# Designing a minibinder for a bacterial EthD domain-containing protein

Target sequence: MIKVIAYYKNVEGKKFDIDYYLKKHLPFVQQICGESLKKISVDRGLFGNEPNSMPVYINVTHLYFENMDSFQSAMVPHFNKIFEDSPNFTDIEPVMQISEIIK

Starting binder: NEEGESQFTEEELKAIMEAAVESFAESLEEEDREKFKALMKELMEEDEEDEELIKKVKKIGRKNGMLPDLVVFALRVYKYQKKKIRKKNQ

Backbone model:
């Protein structure tokens, strides 16, 4: 099983509308990917490990797929459509990573 | 092991990526569409990541309000899978 991870850095002056994200954007992503998108996990940043620090990431989203083929066929063709919605909830450009779940 | 192996043929993989390229191109200004497609075709045919071609694609993306790193991400997924298919077929 793999995860596609979107990291939204905590950047002073930038916004992340969590309400729109949860109620509109992610349901839209789920609709596009259908059954191939097995699970969505959304993390709100609380704080970093330095004294009095703000979180490193304001939001981290994990998209779970059975394998790379499933991700490629279900989501990659629709990347542009999915990320055209970004200005409706954020002006932060995400950092993306693909990870294999090994435990 | 099975989890790491692709079930796609190289032609199927290429078709999936071409669909993504067409989708990206549809959001571009008319003058940039053919340039973008030609750059992506060249990038898809090469085994190496050509940094100069990637810079050109990212520049087109920024001009058109597209997330330039997203296009590169899609390309890297394609190249990763293409290498796995070719290695499996040896």
């Amino acid at each position: 099983m793999i995860k596609v991870i979107a990291y939204y850095k905590n950047v002073e002056g930038k916004k992340f509308d969590i309400d729109y994200y949860l109620k509109k954007h992610l349901p839209f992503v789920q609709q596009i990917c259908g059954e191939s998108l097995k699970k969505i996990s959304v993390d709100r940043g609380l704080f970093g490990n330095e004294p009095n620090s703000m979180p490193v990431y304001i939001n981290v989203t994990h998209l779970y797929f059975e394998n790379m083929d499933s991700f490629q066929s279900a989501m990659v063709p629709h990347f542009n459509k999915i990320f055209e919605d970004s200005p409706n909830f954020t002006d932060i450009e995400p950092v993306m990573q693909i990870s294999e779940i090994i435990k | 092991n099975e989890e790491g192996e692709s079930q796609f043929t190289e032609e199927e993989l290429k078709a999936i990526m071409e669909a993504a390229v067409e989708s990206f191109a549809e959001s571009l200004e008319e003058e940039d569409r053919e340039k973008f497609k030609a750059l992506m075709k060249e990038l898809m045919e090469e085994d190496e990541e050509d940094e100069e071609l990637i810079k050109k694609v990212k520049k087109i993306g920024r001009k058109n309000g597209m997330l330039p790193d997203l296009v590169v991400f899609a390309l890297r997924v394609y190249k990763y899978q293409k290498k796995k298919i070719r290695k499996k077929n040896q």

All structures and outcomes here are computed predictions, untested by experiment.

## Round 1: I16->T + L70->Q + F73->I

If you make I16->T + L70->Q + F73->I in the binder, predicted binding goes down. I73 keeps target F79, M96 and I98 but no longer reaches target V4. Q70 puts a polar amide against target F79 and F83, and T16 shifts from target S73 and P77 to Q72. Poorer hydrophobic packing is a plausible cause. The starting design remains the parent, the best design so far, on which the next round builds.

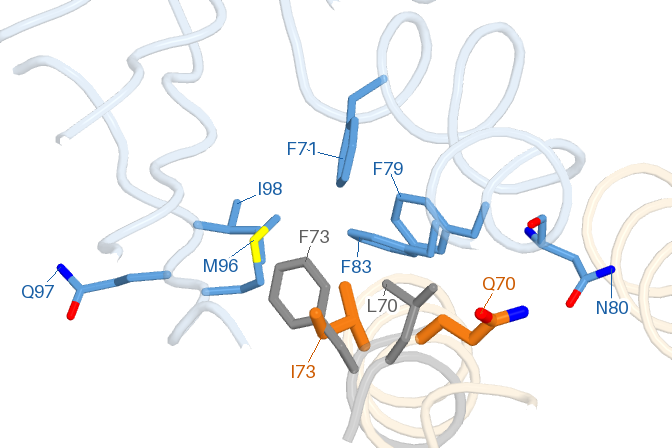
F73->I and L70->Q near target F79, F83, M96 and I98, with old side chains gray, new ones orange and target residues blue. The close-ups each come from a single predicted structure, whose polar contacts are dashed; some don't hold up in repeat predictions, and the text doesn't count them.

## Round 2: F8->V + L13->M + V77->S

The prediction labels F8->V + L13->M + V77->S affinity-reducing. V8 still touches target D69, and M13 settles against target Q72. S77 gains a backbone hydrogen bond to Q72 but loses target F71, while binder Q81 loses its bond to Q72. The losses apparently outweigh the gains, and the parent stays.

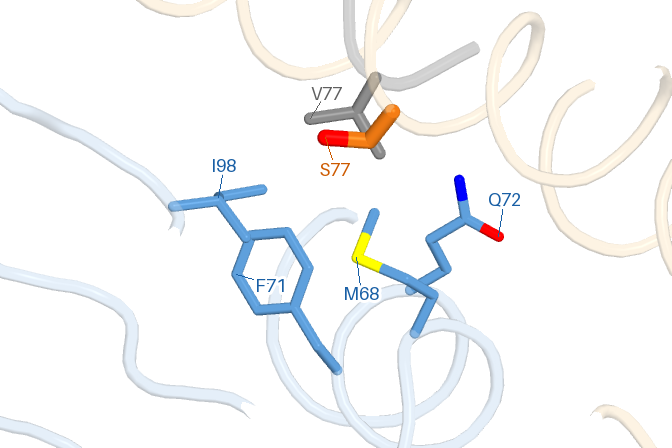
V77->S beside target F71 and Q72.

## Round 3: F8->H + S23->L

F8->H + S23->L leaves the binder's modelled hold looser than the parent's. H8 keeps the contact with target D69. L23 rests on target P77 but gives up a backbone hydrogen bond to N80, and binder A20 loses target V76. Leucine's bulk may disturb how the binder's first helix sits. Neither mutation is kept.

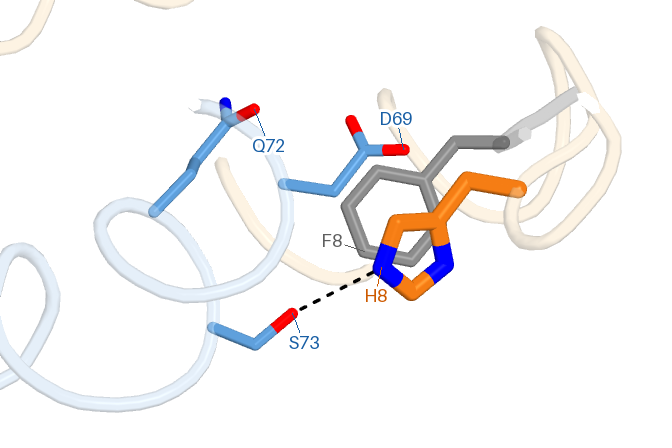
F8->H near target D69, Q72 and S73.

## Round 4: A19->L + A20->F + S27->N

Little effect on affinity is expected from A19->L + A20->F + S27->N. Along the first helix, L19 meets target P77, and N27 hydrogen-bonds to target E84 instead of N80. F20 reaches target F79 as binder F24 loses it, so the changes seem mostly to trade contacts. The parent stands.

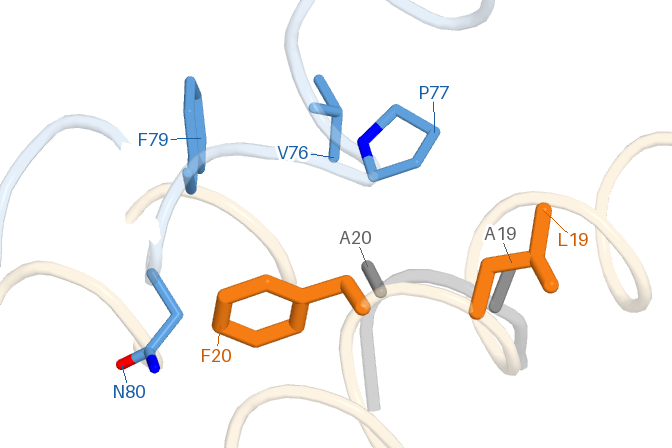
A20->F and A19->L near target V76, P77 and F79.

## Round 5: E3->A + S23->D

For E3->A + S23->D, predicted binding is higher. D23 keeps serine's backbone hydrogen bond to target N80, nestles against P77, H78 and N80, and adds hydrogen bonds to the target backbone at F79, N80 and K81. Those residues begin a helix, where exposed NH groups welcome a negative charge, so aspartate probably caps it. A3, in the binder's N-terminal loop, gains contact with target E100 and may also help. This design becomes the parent.

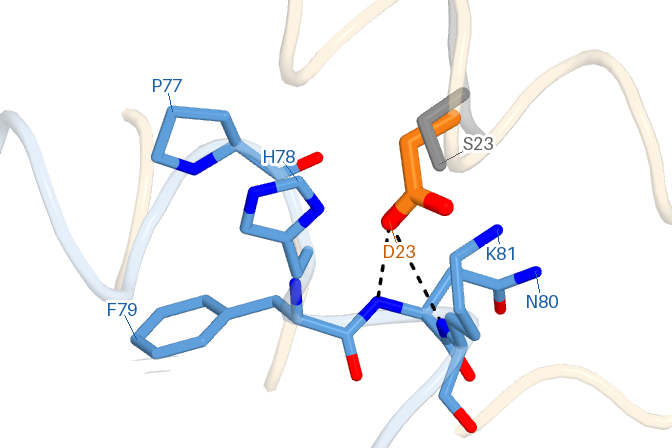
S23->D beside target P77 through K81.

## Round 6: A3->E + Q81->R

The takeaway for A3->E + Q81->R is that computed binding deteriorates. R81, in the binder's fourth helix, replaces a hydrogen bond to target D69 with a salt bridge and still bonds to target Q72. However, E3 brings a negative charge close to target E100. That repulsion may be the cost, although arginine could share the blame. Both are dropped.

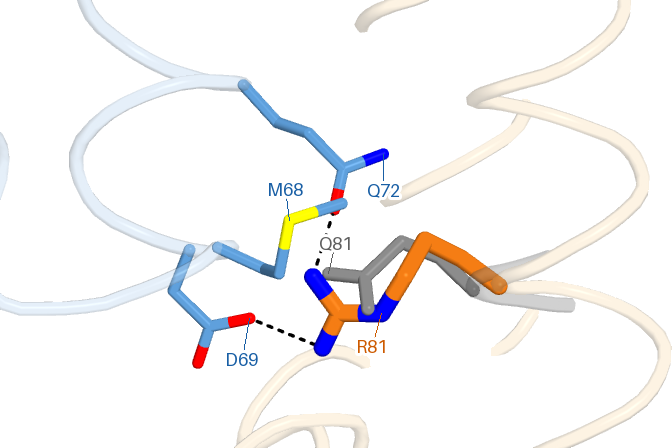
Q81->R near target M68, D69 and Q72.

## Round 7: S6->T + L67->P + F73->M

Make S6->T + L67->P + F73->M, and predicted binding goes up. T6 preserves the hydrogen bond to target D69. P67, in a loop, keeps target F83 and leaves E93, while M73 keeps target F79, M96 and I98 but loses V4. The contacts offer no clear explanation; perhaps proline stiffens the loop, or flexible methionine fits the hydrophobic patch more easily. All three enter the parent.

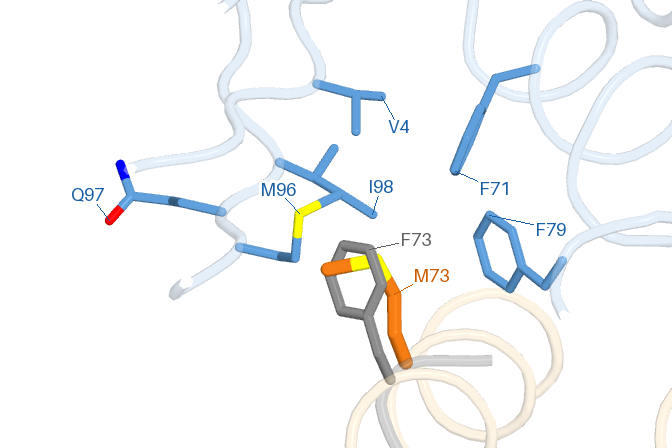
F73->M among target V4, F79, M96 and I98.

## Round 8: E5->R + Y78->L

E5->R + Y78->L is classed as affinity-reducing in the prediction. Before and after, position 5 only grazes target D69, and position 78 only grazes target Q72. These contacts do not explain the decline, and the parent is unchanged.

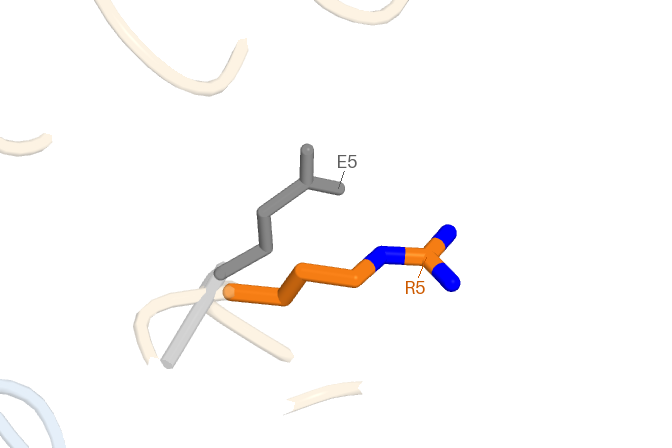
E5->R, with no target residue near enough to draw.

## Round 9: Q7->H + F24->D

Q7->H + F24->D leaves the predicted hold far looser, and the binder can no longer be placed reliably on the target. In the parent, Q7 makes a backbone hydrogen bond to target D69, and F24 lies against target F79 and N80. Replacing that ring with a charge beside hydrophobic F79 is the likelier problem. Both mutations are discarded.

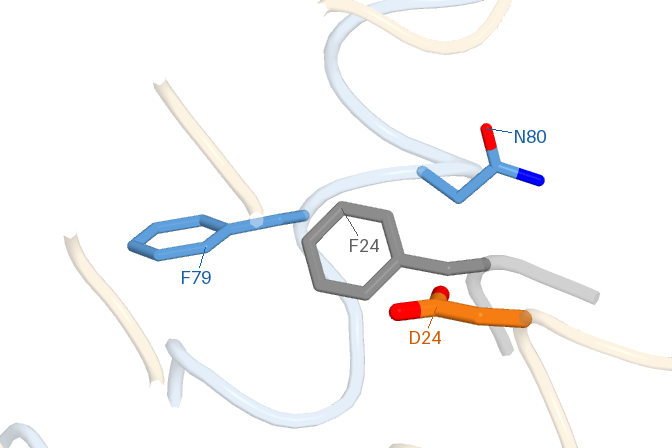
F24->D with target F79 and N80.

## Round 10: E2->F + M73->Y

The expected effect of E2->F + M73->Y on affinity is strongly detrimental. F2 gains contact with target E100. Y73 hydrogen-bonds to the backbone of target M96 but loses F79 and I98. Since phenylalanine reaches both in the starting design, tyrosine's hydroxyl may be what displaces the ring. The parent keeps E2 and M73.

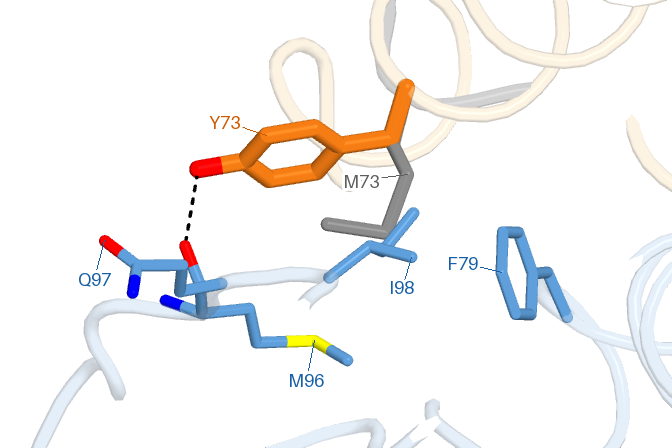
M73->Y near target F79, M96 and I98.

## Round 11: I16->L + A19->Q

For I16->L + A19->Q, modelled binding is lower. L16 touches target Q72 and S73 just as isoleucine does, and position 19 still only brushes target P77. Elsewhere, binder L70 loses target F79, which hints at a shift in packing. The parent carries on.

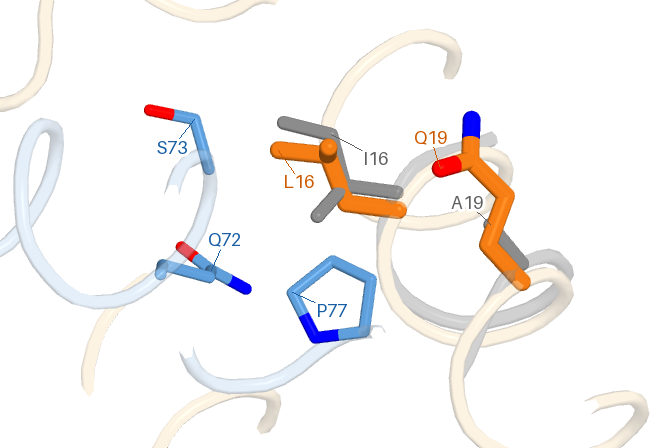
I16->L and A19->Q near target Q72, S73 and P77.

## Round 12: E2->L + D23->S

The lesson of E2->L + D23->S is that predicted binding deteriorates sharply. L2 gains only a glancing contact with target N67. S23 loses aspartate's hydrogen bonds to the target backbone and scarcely reaches target P77 and N80, supporting the idea of a helix cap. Neither mutation is retained.

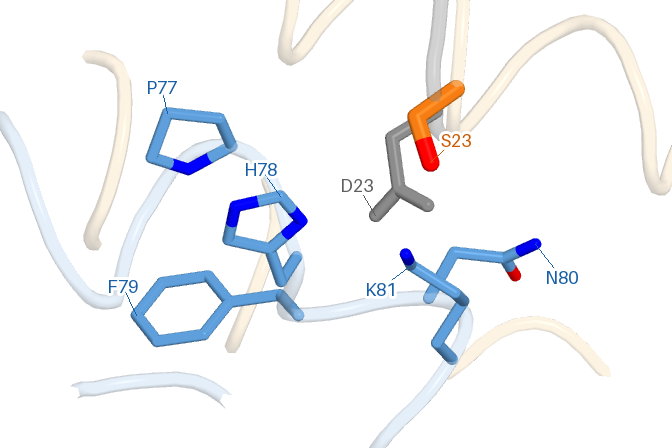
D23->S beside target P77 through K81.

## Round 13: G4->L + L13->V

If you make G4->L + L13->V, computed binding goes up. Glycine has no lasting target contact, whereas L4 lies against target E100. Binder A3 also gains contact with target M1 and a backbone-to-backbone hydrogen bond with target M68. Position 13 still only skims target Q72, so a better-anchored loop is the likelier explanation. This design becomes the parent.

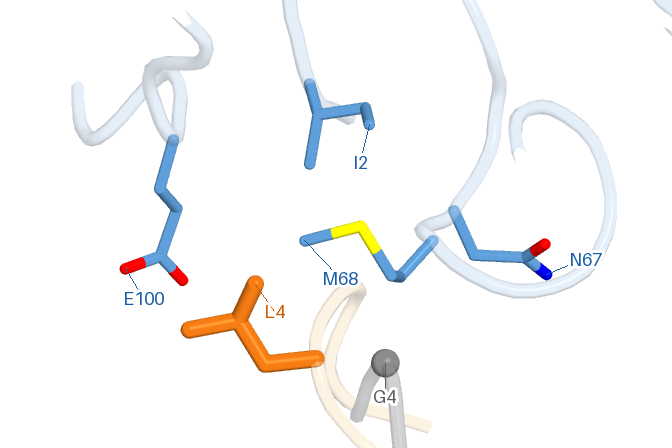
G4->L near target I2, N67, M68 and E100.

## Round 14: F8->L + S27->G + I85->V

F8->L + S27->G + I85->V is predicted to be affinity-reducing. L8 loses target S73, G27 loses the hydrogen bond to target N80, and position 85 remains off the interface. Binder A3 and L4 also shed their new contacts. A salt bridge gained between binder K84 and target D69 apparently cannot compensate, and the parent stays.

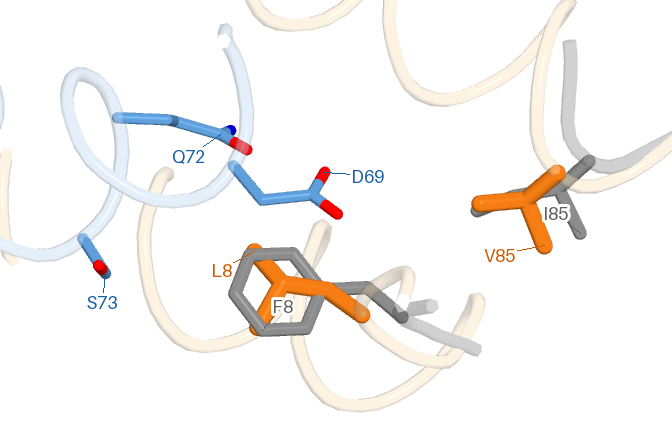
F8->L and I85->V with target D69, Q72 and S73.

## Round 15: F8->Y + D23->E

F8->Y + D23->E leaves the modelled hold much looser than the parent's. Y8 keeps phenylalanine's contacts and adds a hydrogen bond to target S73. E23 forms a salt bridge with target K81 but abandons the bonds to the target backbone. Glutamate is probably too long to cap this helix, despite sharing aspartate's charge. The pair is dropped.

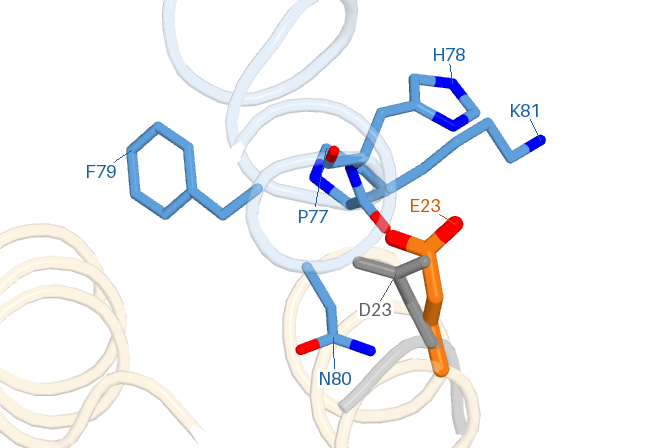
D23->E beside target P77 through K81.

## Round 16: F8->K + M66->G

The expected effect of F8->K + M66->G on affinity is severely detrimental. K8 hydrogen-bonds to target S73 but loses the ring's packing on target D69 and S73, and the N-terminal loop releases target M1, M68 and E100. Position 66 hardly meets the target either way, though glycine may loosen its loop. The parent is retained.

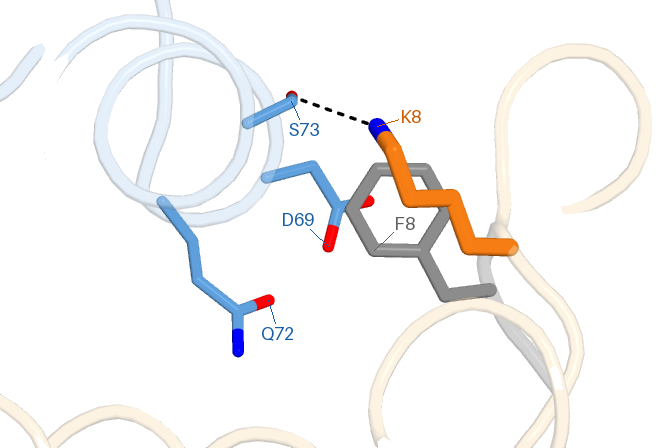
F8->K near target D69, Q72 and S73.

## The final design

The best design comes from round 13 and is predicted to bind far better than the start, with a confidently modelled interface. It carries E3->A + G4->L + S6->T + L13->V + S23->D + L67->P + F73->M.

Final binder: NEALETQFTEEEVKAIMEAAVEDFAESLEEEDREKFKALMKELMEEDEEDEELIKKVKKIGRKNGMPPDLVVMALRVYKYQKKKIRKKNQ

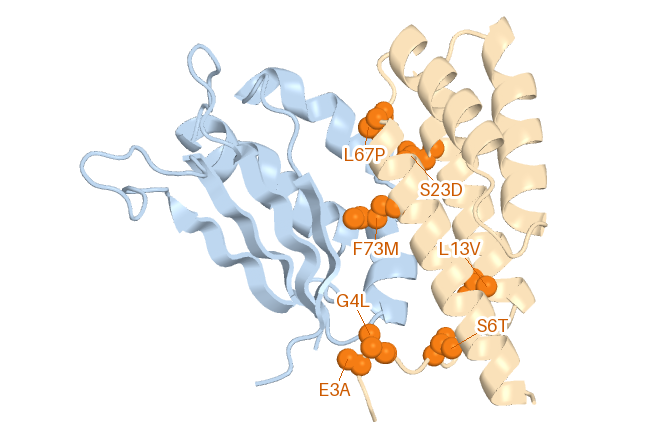
The final complex, with the target pale blue, the binder pale orange and side chains that differ from the start as orange spheres.

## What this target wants

Every round combines mutations, so preferences at single positions are inferences. The predictions most clearly favor aspartate at binder position 23, bonded to the backbone of target F79 through K81. Designs that introduce serine, leucine or glutamate there all fall behind.

Around target F79, F83, M96 and I98, they favor the binder's hydrophobic F24, L70 and M73, and disfavor polar or charged replacements. Binder I16 and V77 supply further nonpolar packing near target Q72, while binder S27 and Q81 supply hydrogen bonds.

In the binder's N-terminal loop, the predictions favor small, uncharged A3, hydrophobic L4 and aromatic F8. They argue against placing an acidic side chain beside target E100, and against replacing F8, since every design that does so fares worse.